Nanobody design review: a RelE/ParE family toxin

The target is a RelE/ParE family toxin from a type II toxin-antitoxin system of Gammaproteobacteria.

Target sequence: MLTFGLEQADAYAAGMLERFTRIAEQPRLYQGIDHIRPGMRRSVYGAHAIYYREDGDGVLIVRILRGRDVSVALREGGET

Starting nanobody (VHH) sequence: QVQLVESGGGLVQAGGSLRLSCAASGRTSGVYKTGWFRQAPGKEREFVAVVILDVDITDYAHSVKGRFTISRDNAKNTVYLQMNSLKPEDTAVYYCAVGNTITIRHKYDYWGQGTQVTVSS

Predicted complex (target, then binder):
């Protein structure tokens, strides 16, 4: 039965959307990483890290990346 | 700047299907979400569907859930909206849009020109 995996994926997606809401409401709740990128913050959800920054109009998502590739991706992803 | 071009609109009978395409060109780095919106005559533009590109998480307006599917083709920088079981109330101009704010149903920075979808009874 393959539907079990789809239900877990749906729960993960719903949890991540709830995390977005939390970040929008309290953007300074999660860790600042100014030493990597000035003004950037990181919120870890499950296997992913959500990289974002505050902007005058709200909160901007910079990237959502898996696990330990994060620091390397941010340094290389400066082009993005 | 990013440029968005919708295609695939047209006239279809109720119960039919259409697939809309949103082709992106220009600077697509830093785009976090691609959404579909629609606007019927005399009504406000409304959210239809969104895909979050880094993680392929999707969300849908209640009125289209189960009938519409958003998907993407990374190789072509294209996002699709498959519309099945179409109803006359789905008649609208459909727009694709992209943005990078954390809200998923609001605050889109770049918009396409729109494509007309007309569903006859």
């Amino acid at each position: 039965m393959l539907t079990f995996g789809l239900e877990q994926a749906d729960a993960y997606a719903a949890g991540m959307l709830e995390r977005f809401t939390r970040i929008a409401e309290q953007p300074r709740l999660y860790q600042g990483i100014d030493h990597i990128r000035p003004g950037m913050r990181r919120s870890v959800y499950g296997a992913h890290a959500i990289y974002y920054r505050e902007d005058g109009d709200g909160v901007l998502i910079v990237r959502i990346l898996r696990g330990r590739d994060v620091s390397v991706a941010l340094r290389e992803g400066g082009e993005t | 700047q990013v440029q968005l071009v919708e295609s695939g609109g047209g006239l279809v009978q109720a119960g039919g299907s259409l697939r809309l395409s949103c082709a992106a060109s220009g600077r697509t780095s830093g785009v976090y979400k691609t959404g579909w919106f629609r606007q019927a005559p005399g009504k406000e533009r409304e959210f239809v569907a969104v895909v979050i590109l880094d993680v392929d998480i999707t969300d849908y307006a209640h009125s289209v859930k189960g009938r519409f599917t958003i998907s993407r083709d990374n190789a072509k920088n294209t996002v699709y909206l498959q519309m099945n079981s179409l109803k006359p109330e789905d008649t609208a101009v459909y727009y694709c849009a992209v943005g990078n704010t954390i809200t998923i149903r609001h605050k889109y920075d770049y918009w396409g020109q729109g494509t007309q979808v007309t569903v006859s009874s």

The site on the target is largely hydrophobic. A helical face carrying A13, M16, L17, F20, I23 and A24 lies beside strand residues H48 and V59 to I64, with D57 and G58 in the adjoining loop. The nanobody meets it through its three binding loops, CDR1, CDR2 and CDR3.

None of these binders has been made or tested; structures and binding effects alike are predictions. Each variant is built on and compared with the baseline, the best design up to that point.

Variant 1. With N100I installed, the nanobody is predicted to be a far inferior binder. In CDR3, N100 makes a backbone-to-backbone hydrogen bond with target I61, whereas the variant has no reliable bound structure. Isoleucine has the same backbone atoms, so its branched side chain may be disturbing the loop shape that aligns them.

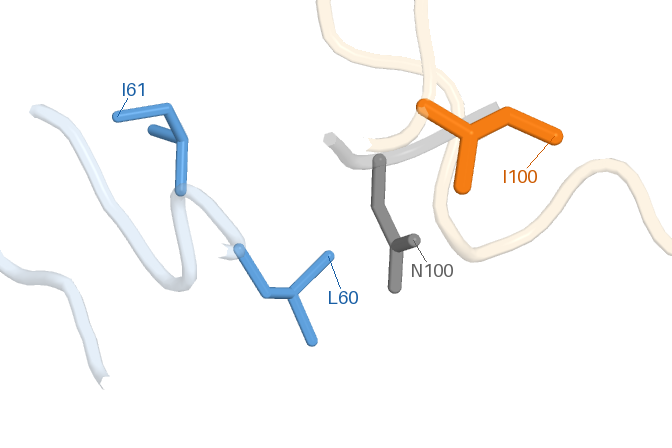
N100I beside target L60 and I61, with the old side chain in gray, the new one in orange and target residues in blue. Only one of the repeated predictions is pictured each time, with dashes for its possible hydrogen bonds; the text follows the consensus of the predictions, so the two can differ.

Variant 2. In silico, the I102L variant's affinity declines sharply. I102 in CDR3 nestles among target F20, I23, A24, V59 and I61, and its backbone hydrogen-bonds to that of V59. With leucine, the binder cannot be placed with confidence. The two side chains differ only in branching, which suggests that shape matters here beyond hydrophobicity.

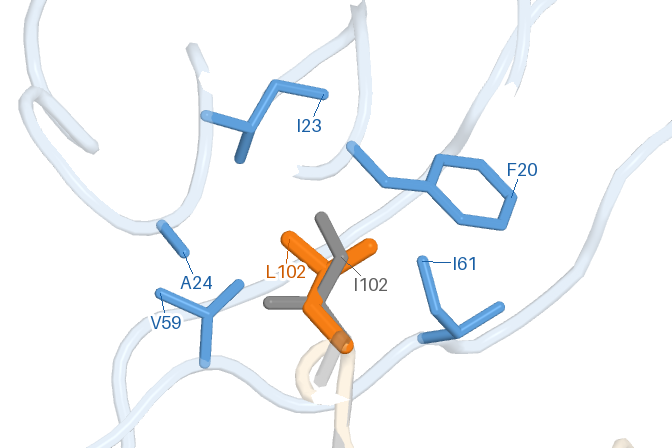
I102L among target F20, I23, A24, V59 and I61.

Variant 3. With V55Y, predicted affinity falls. Valine at this CDR2 position rests against target H48 and I64; tyrosine keeps I64 but trades H48 for L65. The ring is probably too large for the space valine occupies, and valine stays.

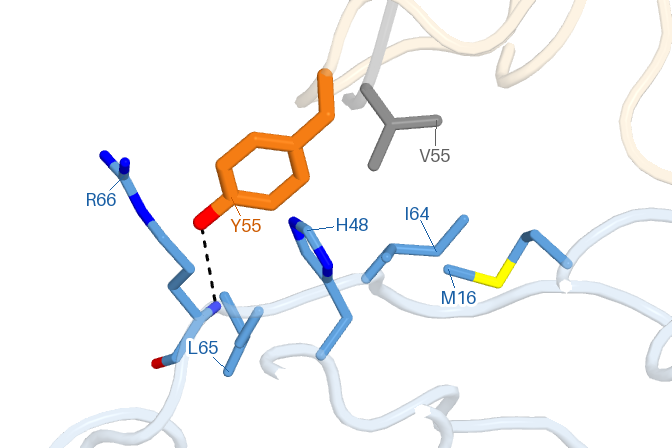
V55Y with target M16, H48, I64, L65 and R66.

Variant 4. For D54S, the computed strength of binding persists. D54 in CDR2 forms a salt bridge with target R63, lies against I64 and hydrogen-bonds to its backbone. Serine only grazes I64, and elsewhere binder V55 loses target H48 and binder I104 loses target F20. The contacts do not explain why these losses cost so little. The baseline keeps aspartate.

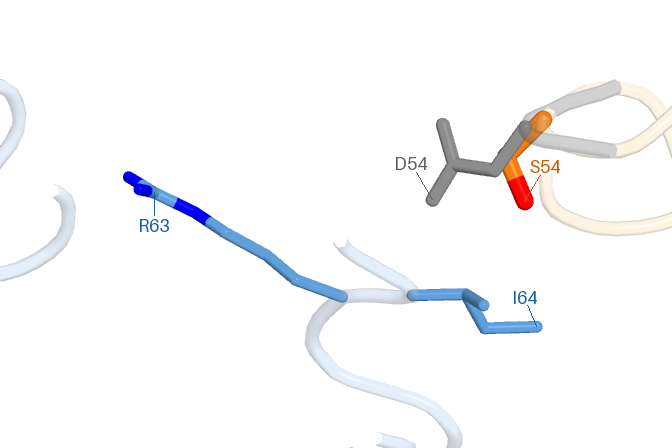
D54S beside target R63 and I64.

Variant 5. With I102H installed, the nanobody is expected to be a much poorer binder. Isoleucine's fit between the target's helix and strand gives way to an uncertain placement, plausibly because a polar ring is costly to bury among nonpolar side chains.

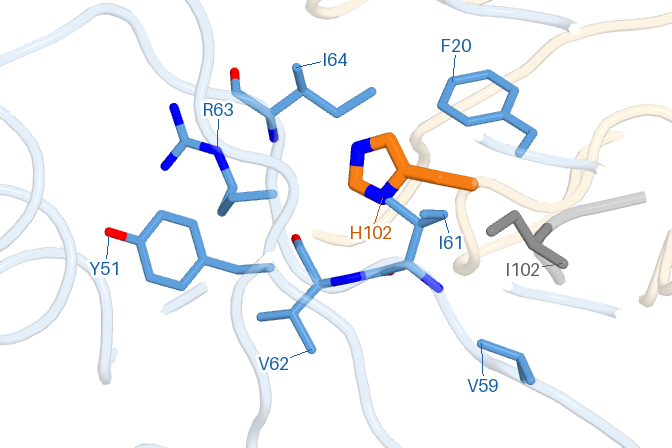
I102H, overlaid on the earlier design's pose, with target F20, V59, I61 and nearby residues.

Variant 6. In silico, the S29F variant's affinity is on par with the baseline. Neither side chain at this CDR1 position holds a lasting contact with the target, so the added aromatic surface seems to go unused. Serine stays.

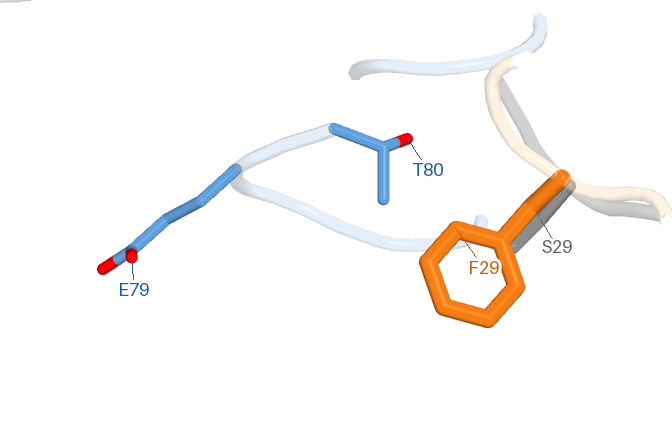
S29F with target E79 and T80.

Variant 7. With I102W, modelled affinity falls steeply. No dependable complex emerges to replace isoleucine's packing around target F20 and I61. Tryptophan is hydrophobic, but its double ring likely exceeds the room available.

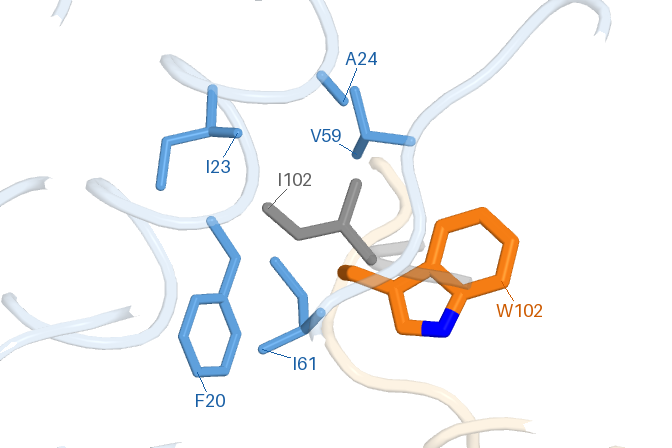
I102W among target F20, I23, A24, V59 and I61.

Variant 8. For Y32I, the predicted strength of binding grows. Tyrosine in CDR1 lies against target I61 and I64, while isoleucine contacts only I61. A compact aliphatic group may fit this hydrophobic strand more comfortably, although the contacts alone do not account for the gain. Y32I enters the baseline.

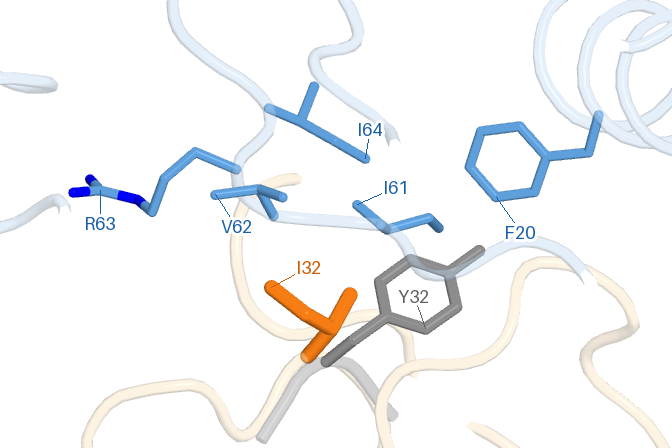
Y32I with target F20 and I61 to I64.

Variant 9. With K107D installed, the nanobody is predicted to be an equivalent binder. K107 in CDR3 only brushes target D57 and G58, and aspartate makes no consistent contact. Reversing the charge near an acidic residue could be costly, so the position appears peripheral in this baseline. Lysine is retained.

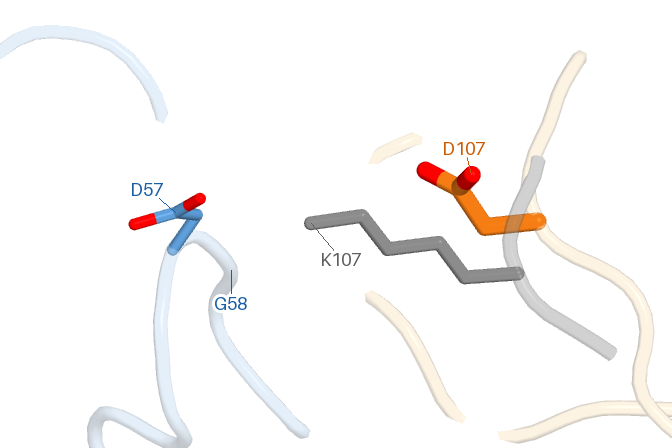
K107D near target D57 and G58.

Variant 10. In silico, the T103N variant's affinity improves over the baseline. Threonine in CDR3 skims target A24, while asparagine has no persistent target contact, so no new interaction explains the result. One possibility is that asparagine eases the loop into a shape that presents binder I102 and I104. T103N is carried forward with Y32I.

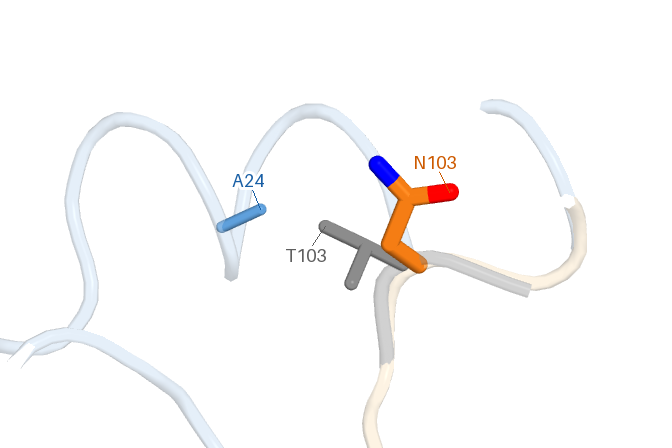
T103N near target A24.

Variant 11. With I57F, computed affinity drops a long way. Binder I57 in CDR2 sits against A13, M16 and L17 on the target helix, and the variant has no trustworthy docked position. The longer, rigid ring may hold CDR2 off the helix.

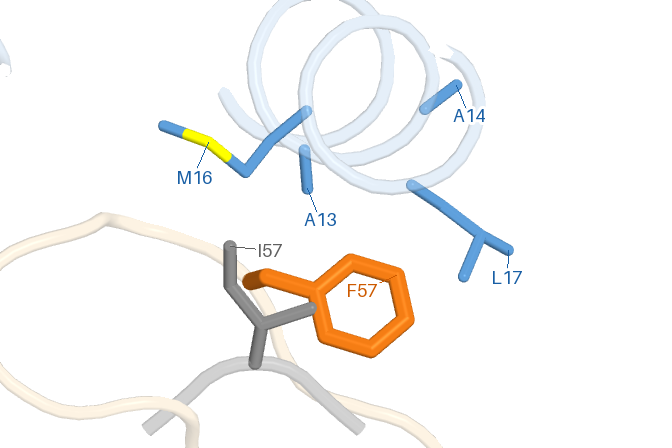
I57F with target A13, A14, M16 and L17.

Variant 12. For I102L, now on the Y32I+T103N baseline, the predicted strength of binding shrinks greatly. Isoleucine's contacts across the target helix and strand again give way to an unreliable placement. The gains elsewhere apparently do not relax the need for its shape.

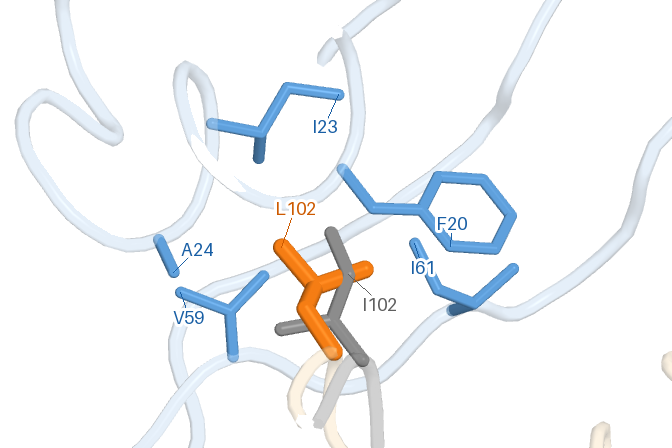
I102L with target F20, I23, A24, V59 and I61.

Variant 13. With D54E installed, the nanobody is expected to bind about as well. Glutamate preserves the salt bridge to target R63, the hydrogen bond to the I64 backbone and the packing against I64, and it also leans on R63. Together with D54S, this suggests a tolerant position. Aspartate remains.

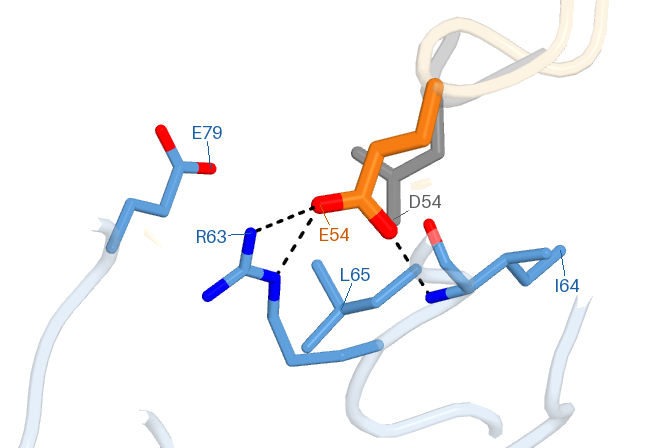
D54E with target R63, I64, L65 and E79.

Variant 14. In silico, the I102R variant's affinity declines severely. Where isoleucine is seated among target F20, I23 and their neighbours, arginine yields no well-defined complex. A long, charged side chain is presumably a poor match for this nonpolar pocket.

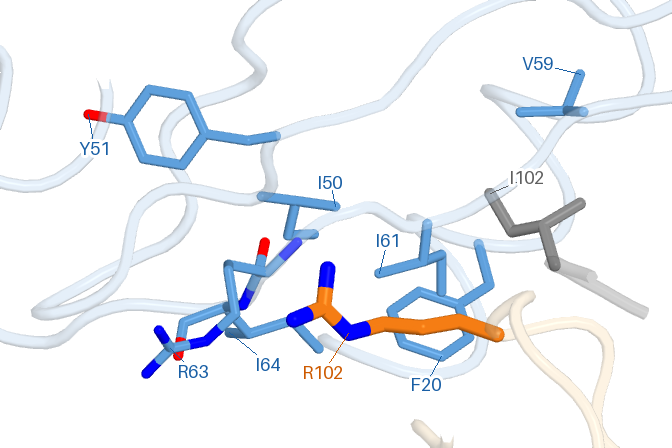
I102R, overlaid on the earlier design's pose, with target F20, V59, I61 and nearby residues.

Variant 15. With I102Y, predicted affinity falls far below the baseline. The binder's position is again uncertain, leaving no contacts to compare with isoleucine's. Tyrosine brings both ring bulk and a hydroxyl to a pocket that seems to accept only a particular aliphatic shape.

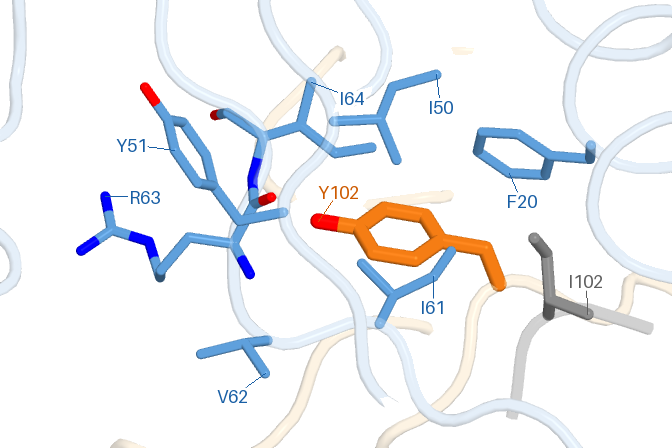
I102Y, overlaid on the earlier design's pose, with target F20, Y51, I61 and nearby residues.

Variant 16. For T101N, the modelled strength of binding grows. Threonine in CDR3 rests on target L60; asparagine keeps that contact and adds a hydrogen bond to the backbone of target D57. Binder N100 now lies against L60 too. The amide's longer reach may fasten CDR3 more closely along the target strand. T101N joins the baseline.

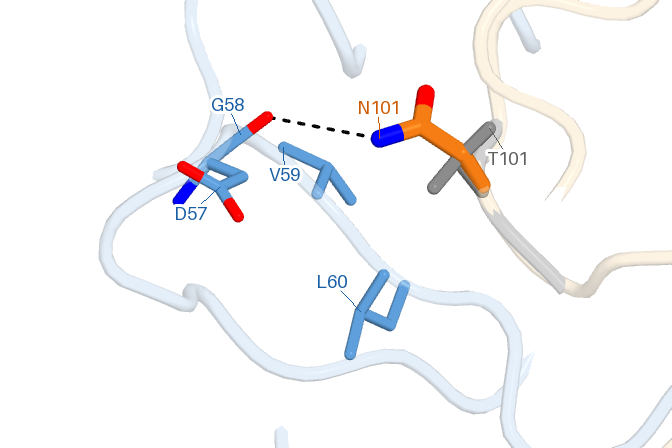
T101N with target D57, G58, V59 and L60.

Variant 17. With D59N installed, the nanobody is predicted to be a comparable binder. At this CDR2 position, aspartate and asparagine both lie against target L17, a contact that probably depends more on their similar size than on charge. The replacement is not kept.

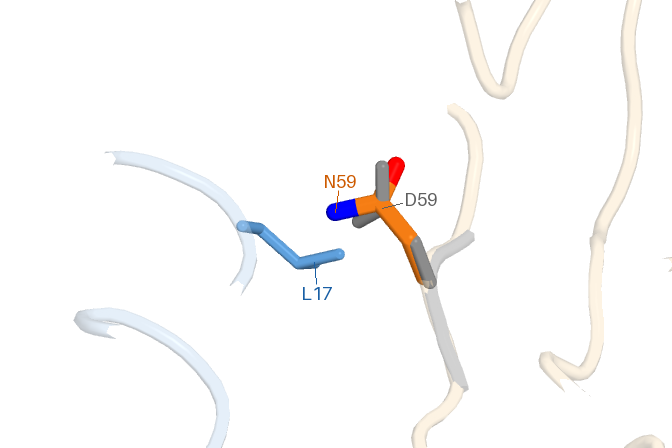
D59N beside target L17.

The best design is Y32I+T101N+T103N. It is predicted to bind far better than the starting nanobody, and its interface is modelled with confidence.

Final sequence: QVQLVESGGGLVQAGGSLRLSCAASGRTSGVIKTGWFRQAPGKEREFVAVVILDVDITDYAHSVKGRFTISRDNAKNTVYLQMNSLKPEDTAVYYCAVGNNINIRHKYDYWGQGTQVTVSS

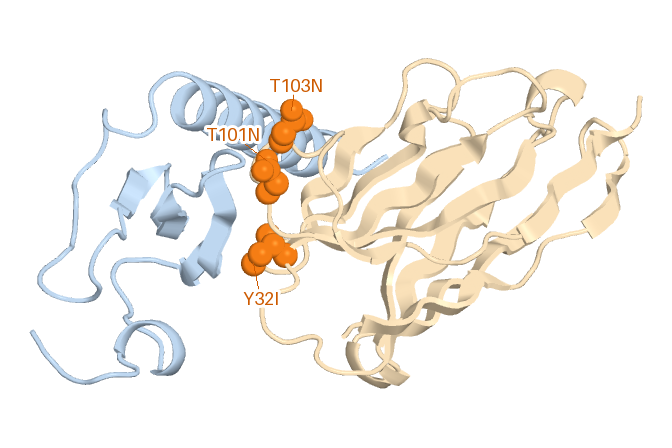
The final complex, with the target in pale blue, the binder in pale orange and side chains that differ from the start as orange spheres.

For this target, the predictions favor a CDR3 that pairs with the exposed strand, through backbone hydrogen bonds from binder N100 and I102 to target I61 and V59. Asparagine is preferred to threonine at binder position 101, where it reaches the target D57 backbone, and at 103, where the benefit may be indirect.

Around that pairing, they favor compact, branched hydrophobic side chains. Binder I102 fills the pocket between helix and strand, I57 and I104 cover the helix, and I52 meets target F20. Binder I32 rests on target I61, and binder V55 on target M16, H48 and I64. Binder I52 and I104 are never varied, so their case rests on contacts alone.

Binder positions 29, 54, 59 and 107 tolerate the replacements tried without a predicted gain, although K107 hydrogen-bonds to the target D57 backbone in the final design and may be less free to change there. The predictions argue against aromatic rings at binder positions 55 and 57, against isoleucine at 100, and against every replacement tried for I102, even one as similar as leucine.